Researcher: The target is a DUF2190 family protein from Bacillota. Which part of its surface does this minibinder cover?

Target: MIQLAFTFAQNSLNNTMDTYDLAISINPTTPIINDVMEVGQVVAGTIAVANTGLVNAGVYLTADWGPSTGTTDRESTLLANALAVSVFISGATPTQSYIGNLIGLIDQPVIASLITGNSEVVAISVAIPDDRSGPTLLGKAVNTDFVFVAVSVA

Starting binder: DDEDEEIRQFRLRLEDDDDAIEGDAQVIRRGRRGGLTEEEKRAREERLERIIERWQRRAVEMAEERRRQ

Structure prediction before any mutation:
Amino acid sequence: MIQLAFTFAQNSLNNTMDTYDLAISINPTTPIINDVMEVGQVVAGTIAVANTGLVNAGVYLTADWGPSTGTTDRESTLLANALAVSVFISGATPTQSYIGNLIGLIDQPVIASLITGNSEVVAISVAIPDDRSGPTLLGKAVNTDFVFVAVSVA
Amino acid sequence: DDEDEEIRQFRLRLEDDDDAIEGDAQVIRRGRRGGLTEEEKRAREERLERIIERWQRRAVEMAEERRRQ
Repeated sequence: MIQLAFTFAQNSLNNTMDTYDLAISINPTTPIINDVMEVGQVVAGTIAVANTGLVNAGVYLTADWGPSTGTTDRESTLLANALAVSVFISGATPTQSYIGNLIGLIDQPVIASLITGNSEVVAISVAIPDDRSGPTLLGKAVNTDFVFVAVSVA
Repeated sequence: DDEDEEIRQFRLRLEDDDDAIEGDAQVIRRGRRGGLTEEEKRAREERLERIIERWQRRAVEMAEERRRQ
């Protein structure tokens, strides 16, 4: 068994003394539950990304992973390389914005221009393909944060 | 079910000149709130800081690309 820990928890850190024209909110529509995965199993979650600000924004996604307790740096890298990830954006023109592995999900442009007042749903799925699940990864785990970077566009 | 969210906002500046602002950026990290050791928490924060630093550098590239177009 390969352990996969994707969780989402909400905790706002905004300071109201500074104001920005750019404001993006993220609302999970389904949580990605920490689950024990078997080969061929897919774990998926969805996140609504809304532009609540005054300027349009490009949105980029990074999976920020690291070893969980009991997993070495090398083992976590092997696991991040083995985990197949796809990202799908539903909207007026549905697209698959990323297909690859967890280690390659870096600064991927998931929403090219999120218009002020609009919302898009980001669907993330993770799987362990049959040809990547060797015994050296049994009982190993990564912890993964999903990092959204929104950047104002003209 | 225990997830947290950390939000960082900053100006994308091309140089030390306060008048050279390219735009705004917002970084939102979503991840697990509990069950991490102190070492794991420290590593998580270090990785987030590196992501922010990378995007600050990338702002220069994006501004140069826009000027060429």

Modeller: It covers a surface made mostly of strands. The binder's second strand pairs with the target's backbone from Phe146 to Ser152, while its first lies near target Phe8 and Tyr20. Its helix crosses the target's Val147, Val149 and Val151 and reaches the acidic Asp64, Asp107 and Asp145. All structures and outcomes here come from computation, and none from measurement.

Researcher: With the starting design as incumbent, what does p.Arg33Ser/p.Glu40Trp do? Arg33, in a loop, has no lasting contact, while Glu40, in the helix, hydrogen-bonds to target Thr69.

Modeller: The mutant is predicted to bind more weakly, and its placement is uncertain. Tryptophan cannot accept hydrogen bonds as glutamate does, which may matter, though either mutation could be responsible.

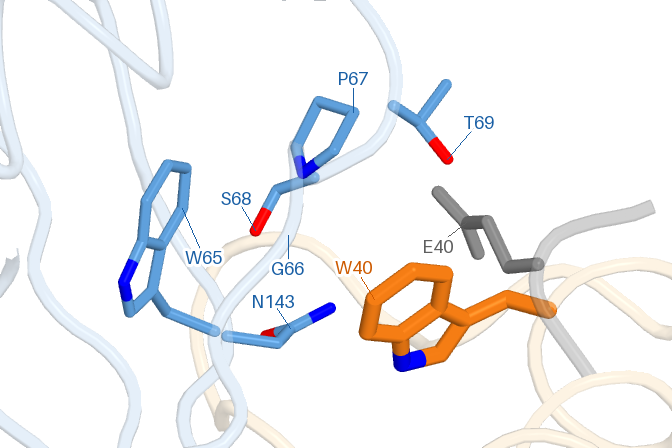
The p.Glu40Trp site near target Ser68 and Thr69, with the old side chain gray, the new one orange and target residues blue. The close-ups each come from a single predicted structure, whose polar contacts are dashed; the text counts only contacts that most of the models share.

Researcher: And p.Ile51Asn/p.Arg54Asn, in the helix? Ile51 rests against target Val147, and Arg54 forms a salt bridge with target Asp107.

Modeller: Predicted binding is much weaker, with no reliable docking. Asparagine offers neither a hydrophobic surface for the valine nor a charge for the aspartate, so both losses could contribute.

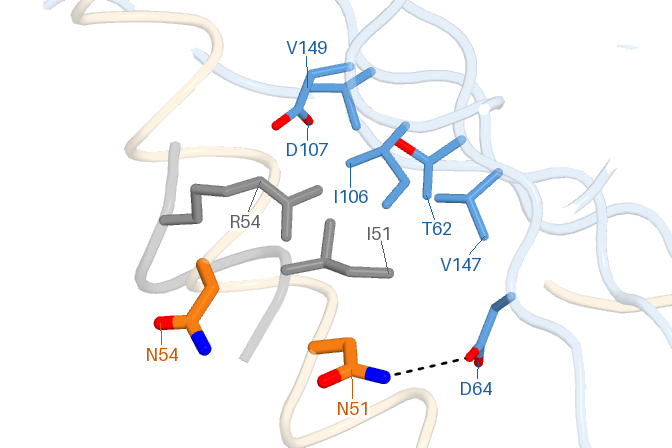
The p.Ile51Asn/p.Arg54Asn sites near target Asp107 and Val147.

Researcher: What about p.Leu48Met? This helix leucine only grazes target Val147.

Modeller: It is predicted to bind about as tightly as the incumbent, which stays. Met48 finds no steady partner. The binder shifts, its Arg29 gaining a salt bridge to target Asp64 while some strand contacts disappear. Such a peripheral position seems to accept either hydrophobic residue.

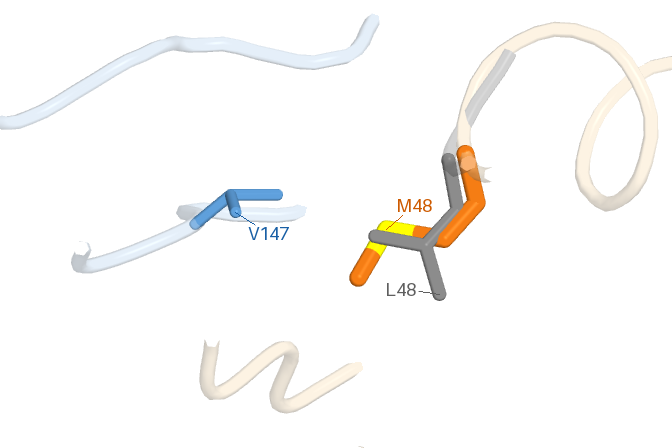
The p.Leu48Met site beside target Val147.

Researcher: What happens with p.Arg54Gln alone, at the salt bridge to target Asp107?

Modeller: The mutant is predicted to bind far more weakly and has no trustworthy pose. Glutamine is polar but neutral, like the asparagine before it, so arginine's charge and reach probably matter here.

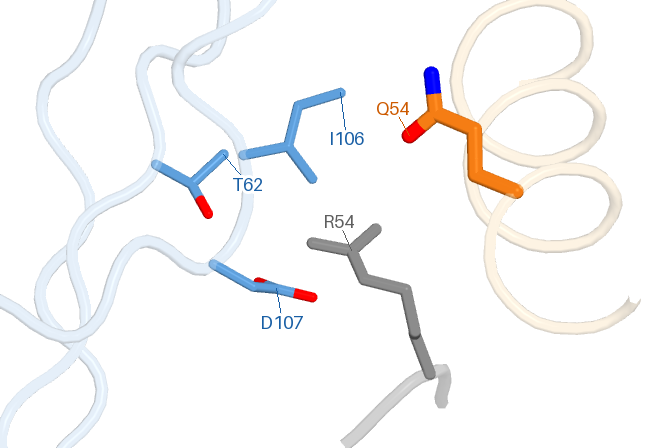
The p.Arg54Gln mutant laid onto the earlier pose, near target Ile106 and Asp107.

Researcher: How about p.Glu3Leu/p.Ile7Val, in the first strand? Glu3 touches target Thr7 and hydrogen-bonds to the backbone of Phe8 and Ala9. Ile7 brushes target Ser12, Leu13 and Asn14.

Modeller: Predicted binding is essentially unchanged, so neither is kept. Leu3 just skims target Thr7, Val7 has no regular contact, and binder Arg47 gains contact with target Trp65. The Glu3 hydrogen bonds may contribute little.

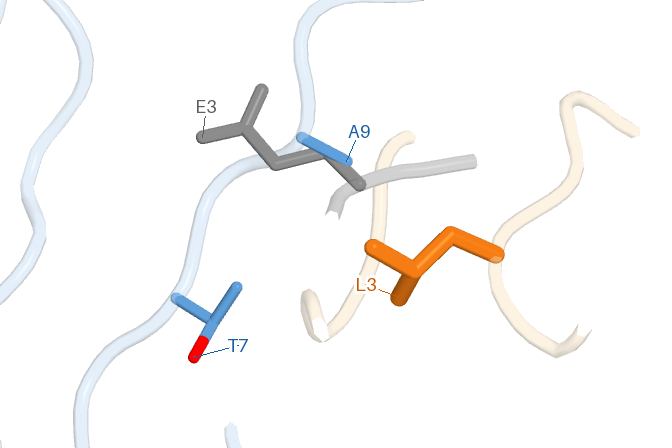
The p.Glu3Leu site near target Thr7 and Ala9, with the old binder laid onto the new pose.

Researcher: Take p.Asp2Ser/p.Arg47Trp. Asp2 has no stable contact, while Arg47, in the helix, lies against target Asp64 and forms a salt bridge with it.

Modeller: This pair is predicted to bind much more weakly, without a dependable pose. Replacing a positive charge with a bulky ring beside an aspartate is the likelier cause, although it isn't tested alone.

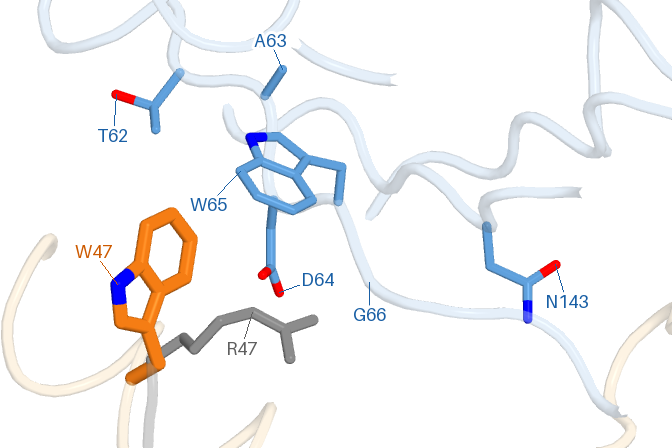
The p.Arg47Trp site near target Asp64 and Trp65.

Researcher: What of p.Arg30Ile, in the second strand? Arg30 lies against target Phe8, Ile26 and Pro28, and pairs its backbone with target Phe146.

Modeller: The mutant is predicted to bind more tightly and becomes the incumbent. The pose shifts, and Ile30 keeps the backbone pairing while nestling among the target's Ile26, Pro28, Ile47 and Phe148. This hydrophobic patch offers arginine no countercharge, so a nonpolar, strand-favoring residue plausibly suits it better.

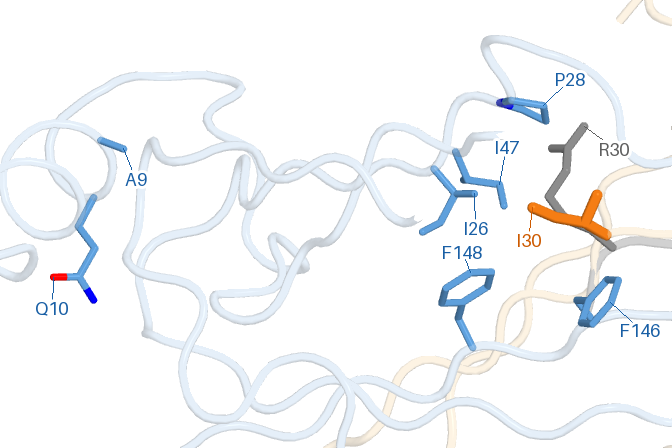
The p.Arg30Ile site among target Ile26, Pro28, Ile47 and Phe148.

Researcher: On that background, what does p.Gly23Leu/p.Gln26Met do? Gly23 has no steady partner. Gln26 touches target Ile24, hydrogen-bonds to its backbone, and pairs with target Ala150.

Modeller: Tighter binding is predicted, and both mutations join the incumbent. Leu23 reaches target Val151, while Met26 lies along target Leu22, Ala23 and Ile24 and retains the Ala150 pairing. Binder Arg13 also gains a backbone bond to target Ala5. Added hydrophobic contact may outweigh glutamine's lost hydrogen bond, but the credit can't be divided.

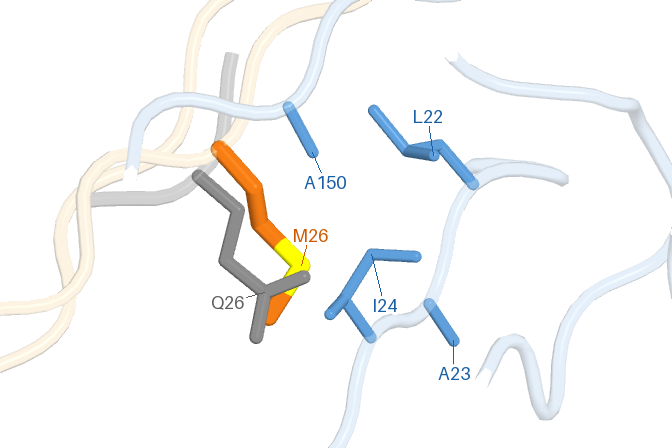
The p.Gln26Met site beside target Leu22, Ala23, Ile24 and Ala150.

Researcher: And p.Arg13Val/p.Arg29Leu? Arg13 makes that backbone bond to target Ala5. Arg29 touches target Val147 and forms salt bridges with target Asp64 and Asp145.

Modeller: The prediction is for far weaker binding. Val13 meets target Tyr20 instead of Ala5, and Leu29 only brushes target Phe146 and Val147. Both the lost salt bridges and the displaced first strand could be costly.

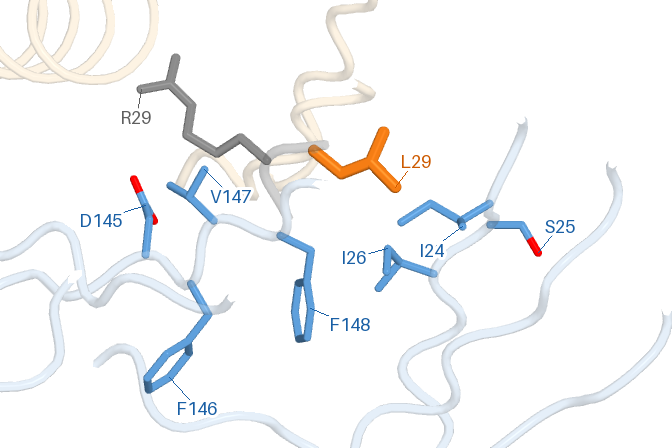
The p.Arg29Leu site near target Asp145, Phe146 and Val147.

Researcher: What about p.Phe10Pro? Phe10 sits against the target's Phe6 and Phe8.

Modeller: It is predicted to bind more weakly. Pro10 has no lasting contact, the binder shifts, and its Arg11 and Arg13 lose their backbone bonds to target Thr7 and Ala5. Proline removes the aromatic ring and lacks a backbone NH, so it probably disrupts both packing and strand pairing.

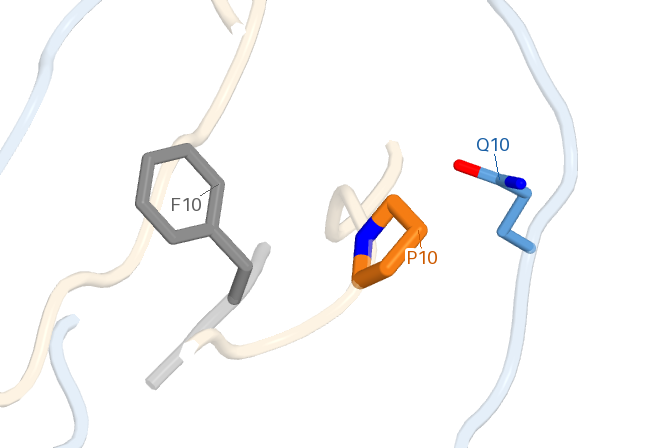
The p.Phe10Pro site near target Gln10, with the old binder laid onto the new pose.

Researcher: How does p.Arg13Tyr/p.Arg44Thr fare? Arg13 pairs with target Ala5, and Arg44, in the helix, forms a salt bridge with target Asp145.

Modeller: Binding is predicted to be much weaker. In a shifted pose, Tyr13 has no consistent partner and Thr44 only skims target Asp64, Asn143 and Asp145. The salt bridge and first-strand pairing both go, and either loss might explain it.

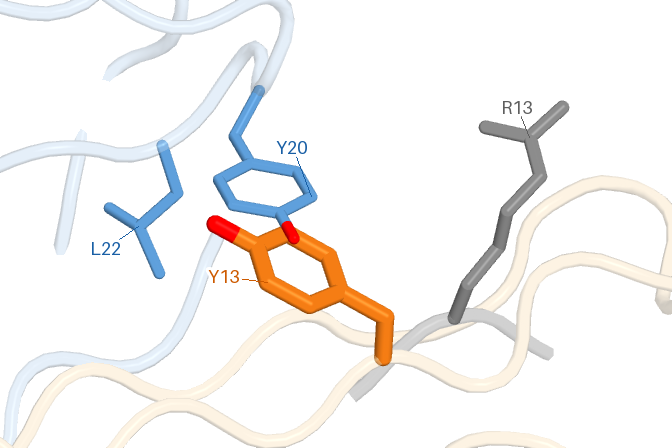
The p.Arg13Tyr site near target Tyr20 and Leu22, with the old binder laid onto the new pose.

Researcher: What does p.Val27Arg do? Val27, in the second strand, rests on target Val149.

Modeller: This mutant is predicted to bind far more weakly. Arg27 instead contacts target Asp145 and Val147, and binder Asp24 loses its backbone pairing with target Ser152. A long, charged side chain probably fits the original hydrophobic spot poorly, pushing the strand out of place.

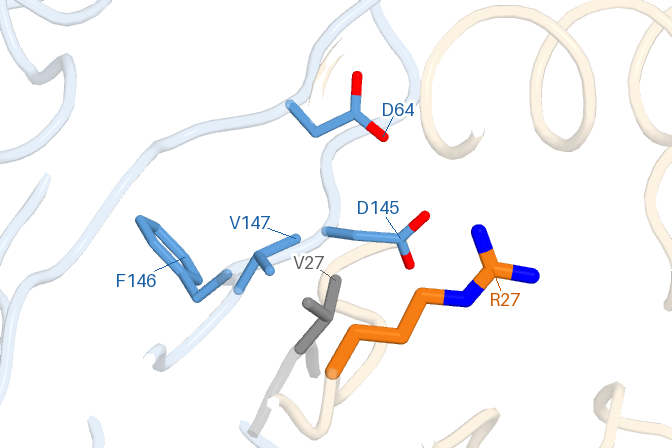
The p.Val27Arg site near target Asp145 and Val147, with the old binder laid onto the new pose.

Researcher: And p.Arg13Gln/p.Arg66Ser? Arg13 pairs with target Ala5, while Arg66, in the helix, hydrogen-bonds to the backbone of target Ser152.

Modeller: Much weaker binding is predicted. The pose shifts, Gln13 lands on target Tyr20, and Ser66 has no regular contact. Every Arg13 replacement loses the Ala5 pairing, suggesting arginine helps position the strand, but each comes with another mutation, and a backbone bond alone doesn't explain a side-chain preference.

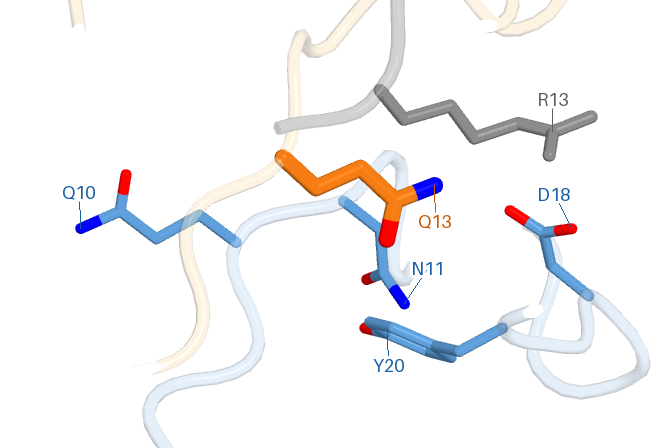
The p.Arg13Gln site near target Asp18 and Tyr20, with the old binder laid onto the new pose.

Researcher: What about p.Leu12Glu/p.Asp16Tyr? Leu12 lies against target Leu4 and Phe6, and Asp16, in a loop, grazes target Met1 and Ile2.

Modeller: The pair is predicted to bind far more weakly. Neither new residue holds a contact, the binder moves, and the backbone bonds to target Ala5 and Thr7 vanish. A charge facing hydrophobic residues makes Glu12 the likelier cause, though Tyr16 may contribute.

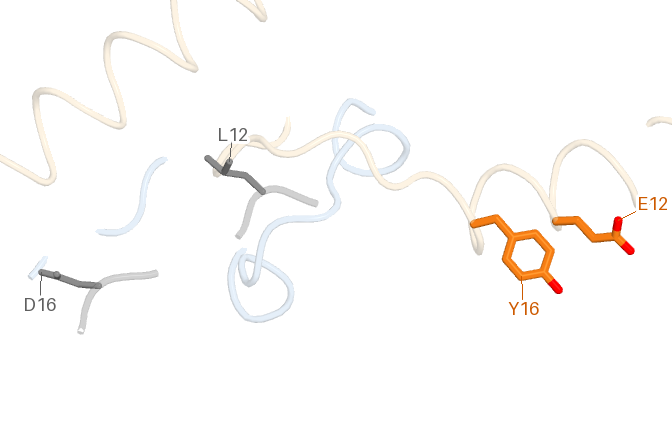
The p.Leu12Glu/p.Asp16Tyr sites, with the old binder laid onto the new pose and no target residue close enough to draw.

Researcher: How about p.Arg8Ile/p.Asp17Thr? Arg8 lightly touches target Asn11, and Asp17 brushes target Met1.

Modeller: Predicted binding is weaker. Neither replacement has a steady partner, and binder Asp24 loses contact with target Tyr20. These small differences don't clearly explain the result.

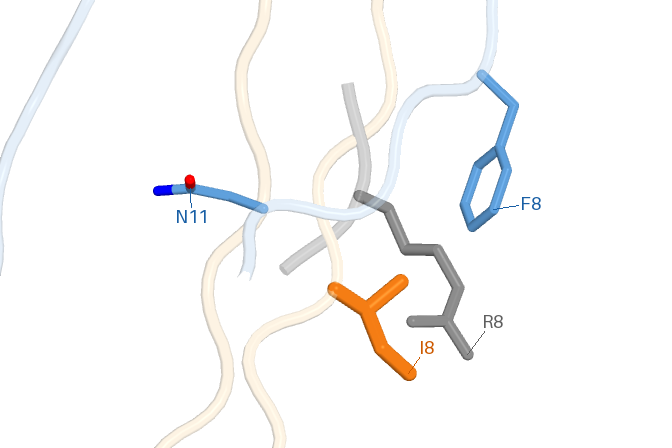
The p.Arg8Ile site near target Phe8 and Asn11.

Researcher: And p.Glu5Val/p.Glu6Val, in the first strand? Glu5 grazes target Ile26, and Glu6 has no lasting contact.

Modeller: The mutant is predicted to bind more tightly and becomes the incumbent. Neither valine touches the target consistently, so contacts don't account for it. Valine's preference for strands, or less negative charge in an acidic stretch, might help.

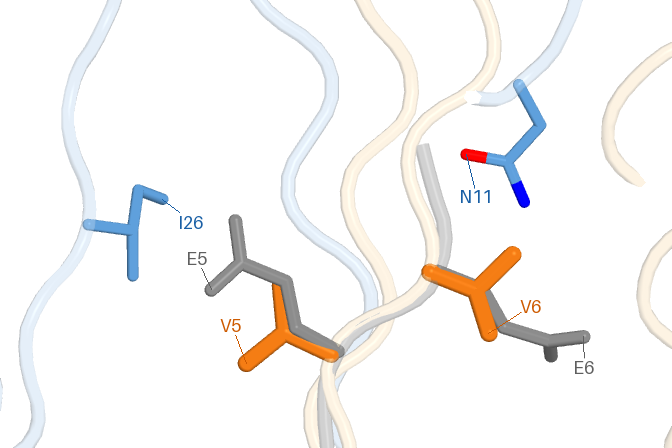
The p.Glu5Val/p.Glu6Val sites near target Asn11 and Ile26.

Researcher: Which design is best overall?

Modeller: The one carrying p.Glu5Val/p.Glu6Val/p.Gly23Leu/p.Gln26Met/p.Arg30Ile. It is predicted to bind far more tightly than the start, with a confidently modelled interface.

Final binder: DDEDVVIRQFRLRLEDDDDAIELDAMVIRIGRRGGLTEEEKRAREERLERIIERWQRRAVEMAEERRRQ

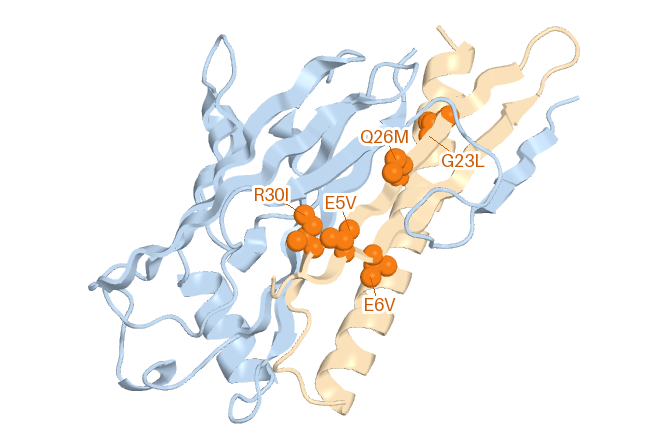
The whole final complex, with the target pale blue, the binder pale orange and side chains that differ from the start as orange spheres.

Researcher: So what does this target want from a binder?

Modeller: The predictions favor two binder strands, paired with the target's backbone from Gln3 to Ala9 and from Phe146 to Ser152, and carrying hydrophobic side chains. Binder Phe10 and Leu12 cover target Leu4, Phe6 and Phe8, Val27 meets target Val149, and Ile30 sits by target Ile26, Ile47 and Phe148. Binder Leu23 and Met26 are favored as a pair, as are Val5 and Val6.

Facing the target's Asp64, Asp107 and Asp145, they favor long, positive side chains. The evidence is clearest for binder Arg54, and comes only from paired mutations for Arg29, Arg44 and Arg47. Binder Ile51 and Trp55 cover the target's valines, though neither is tested alone.

The predictions argue against neutralizing those arginines, placing charges on the hydrophobic patches, or putting proline in a pairing strand, and they suggest caution in replacing binder Arg13.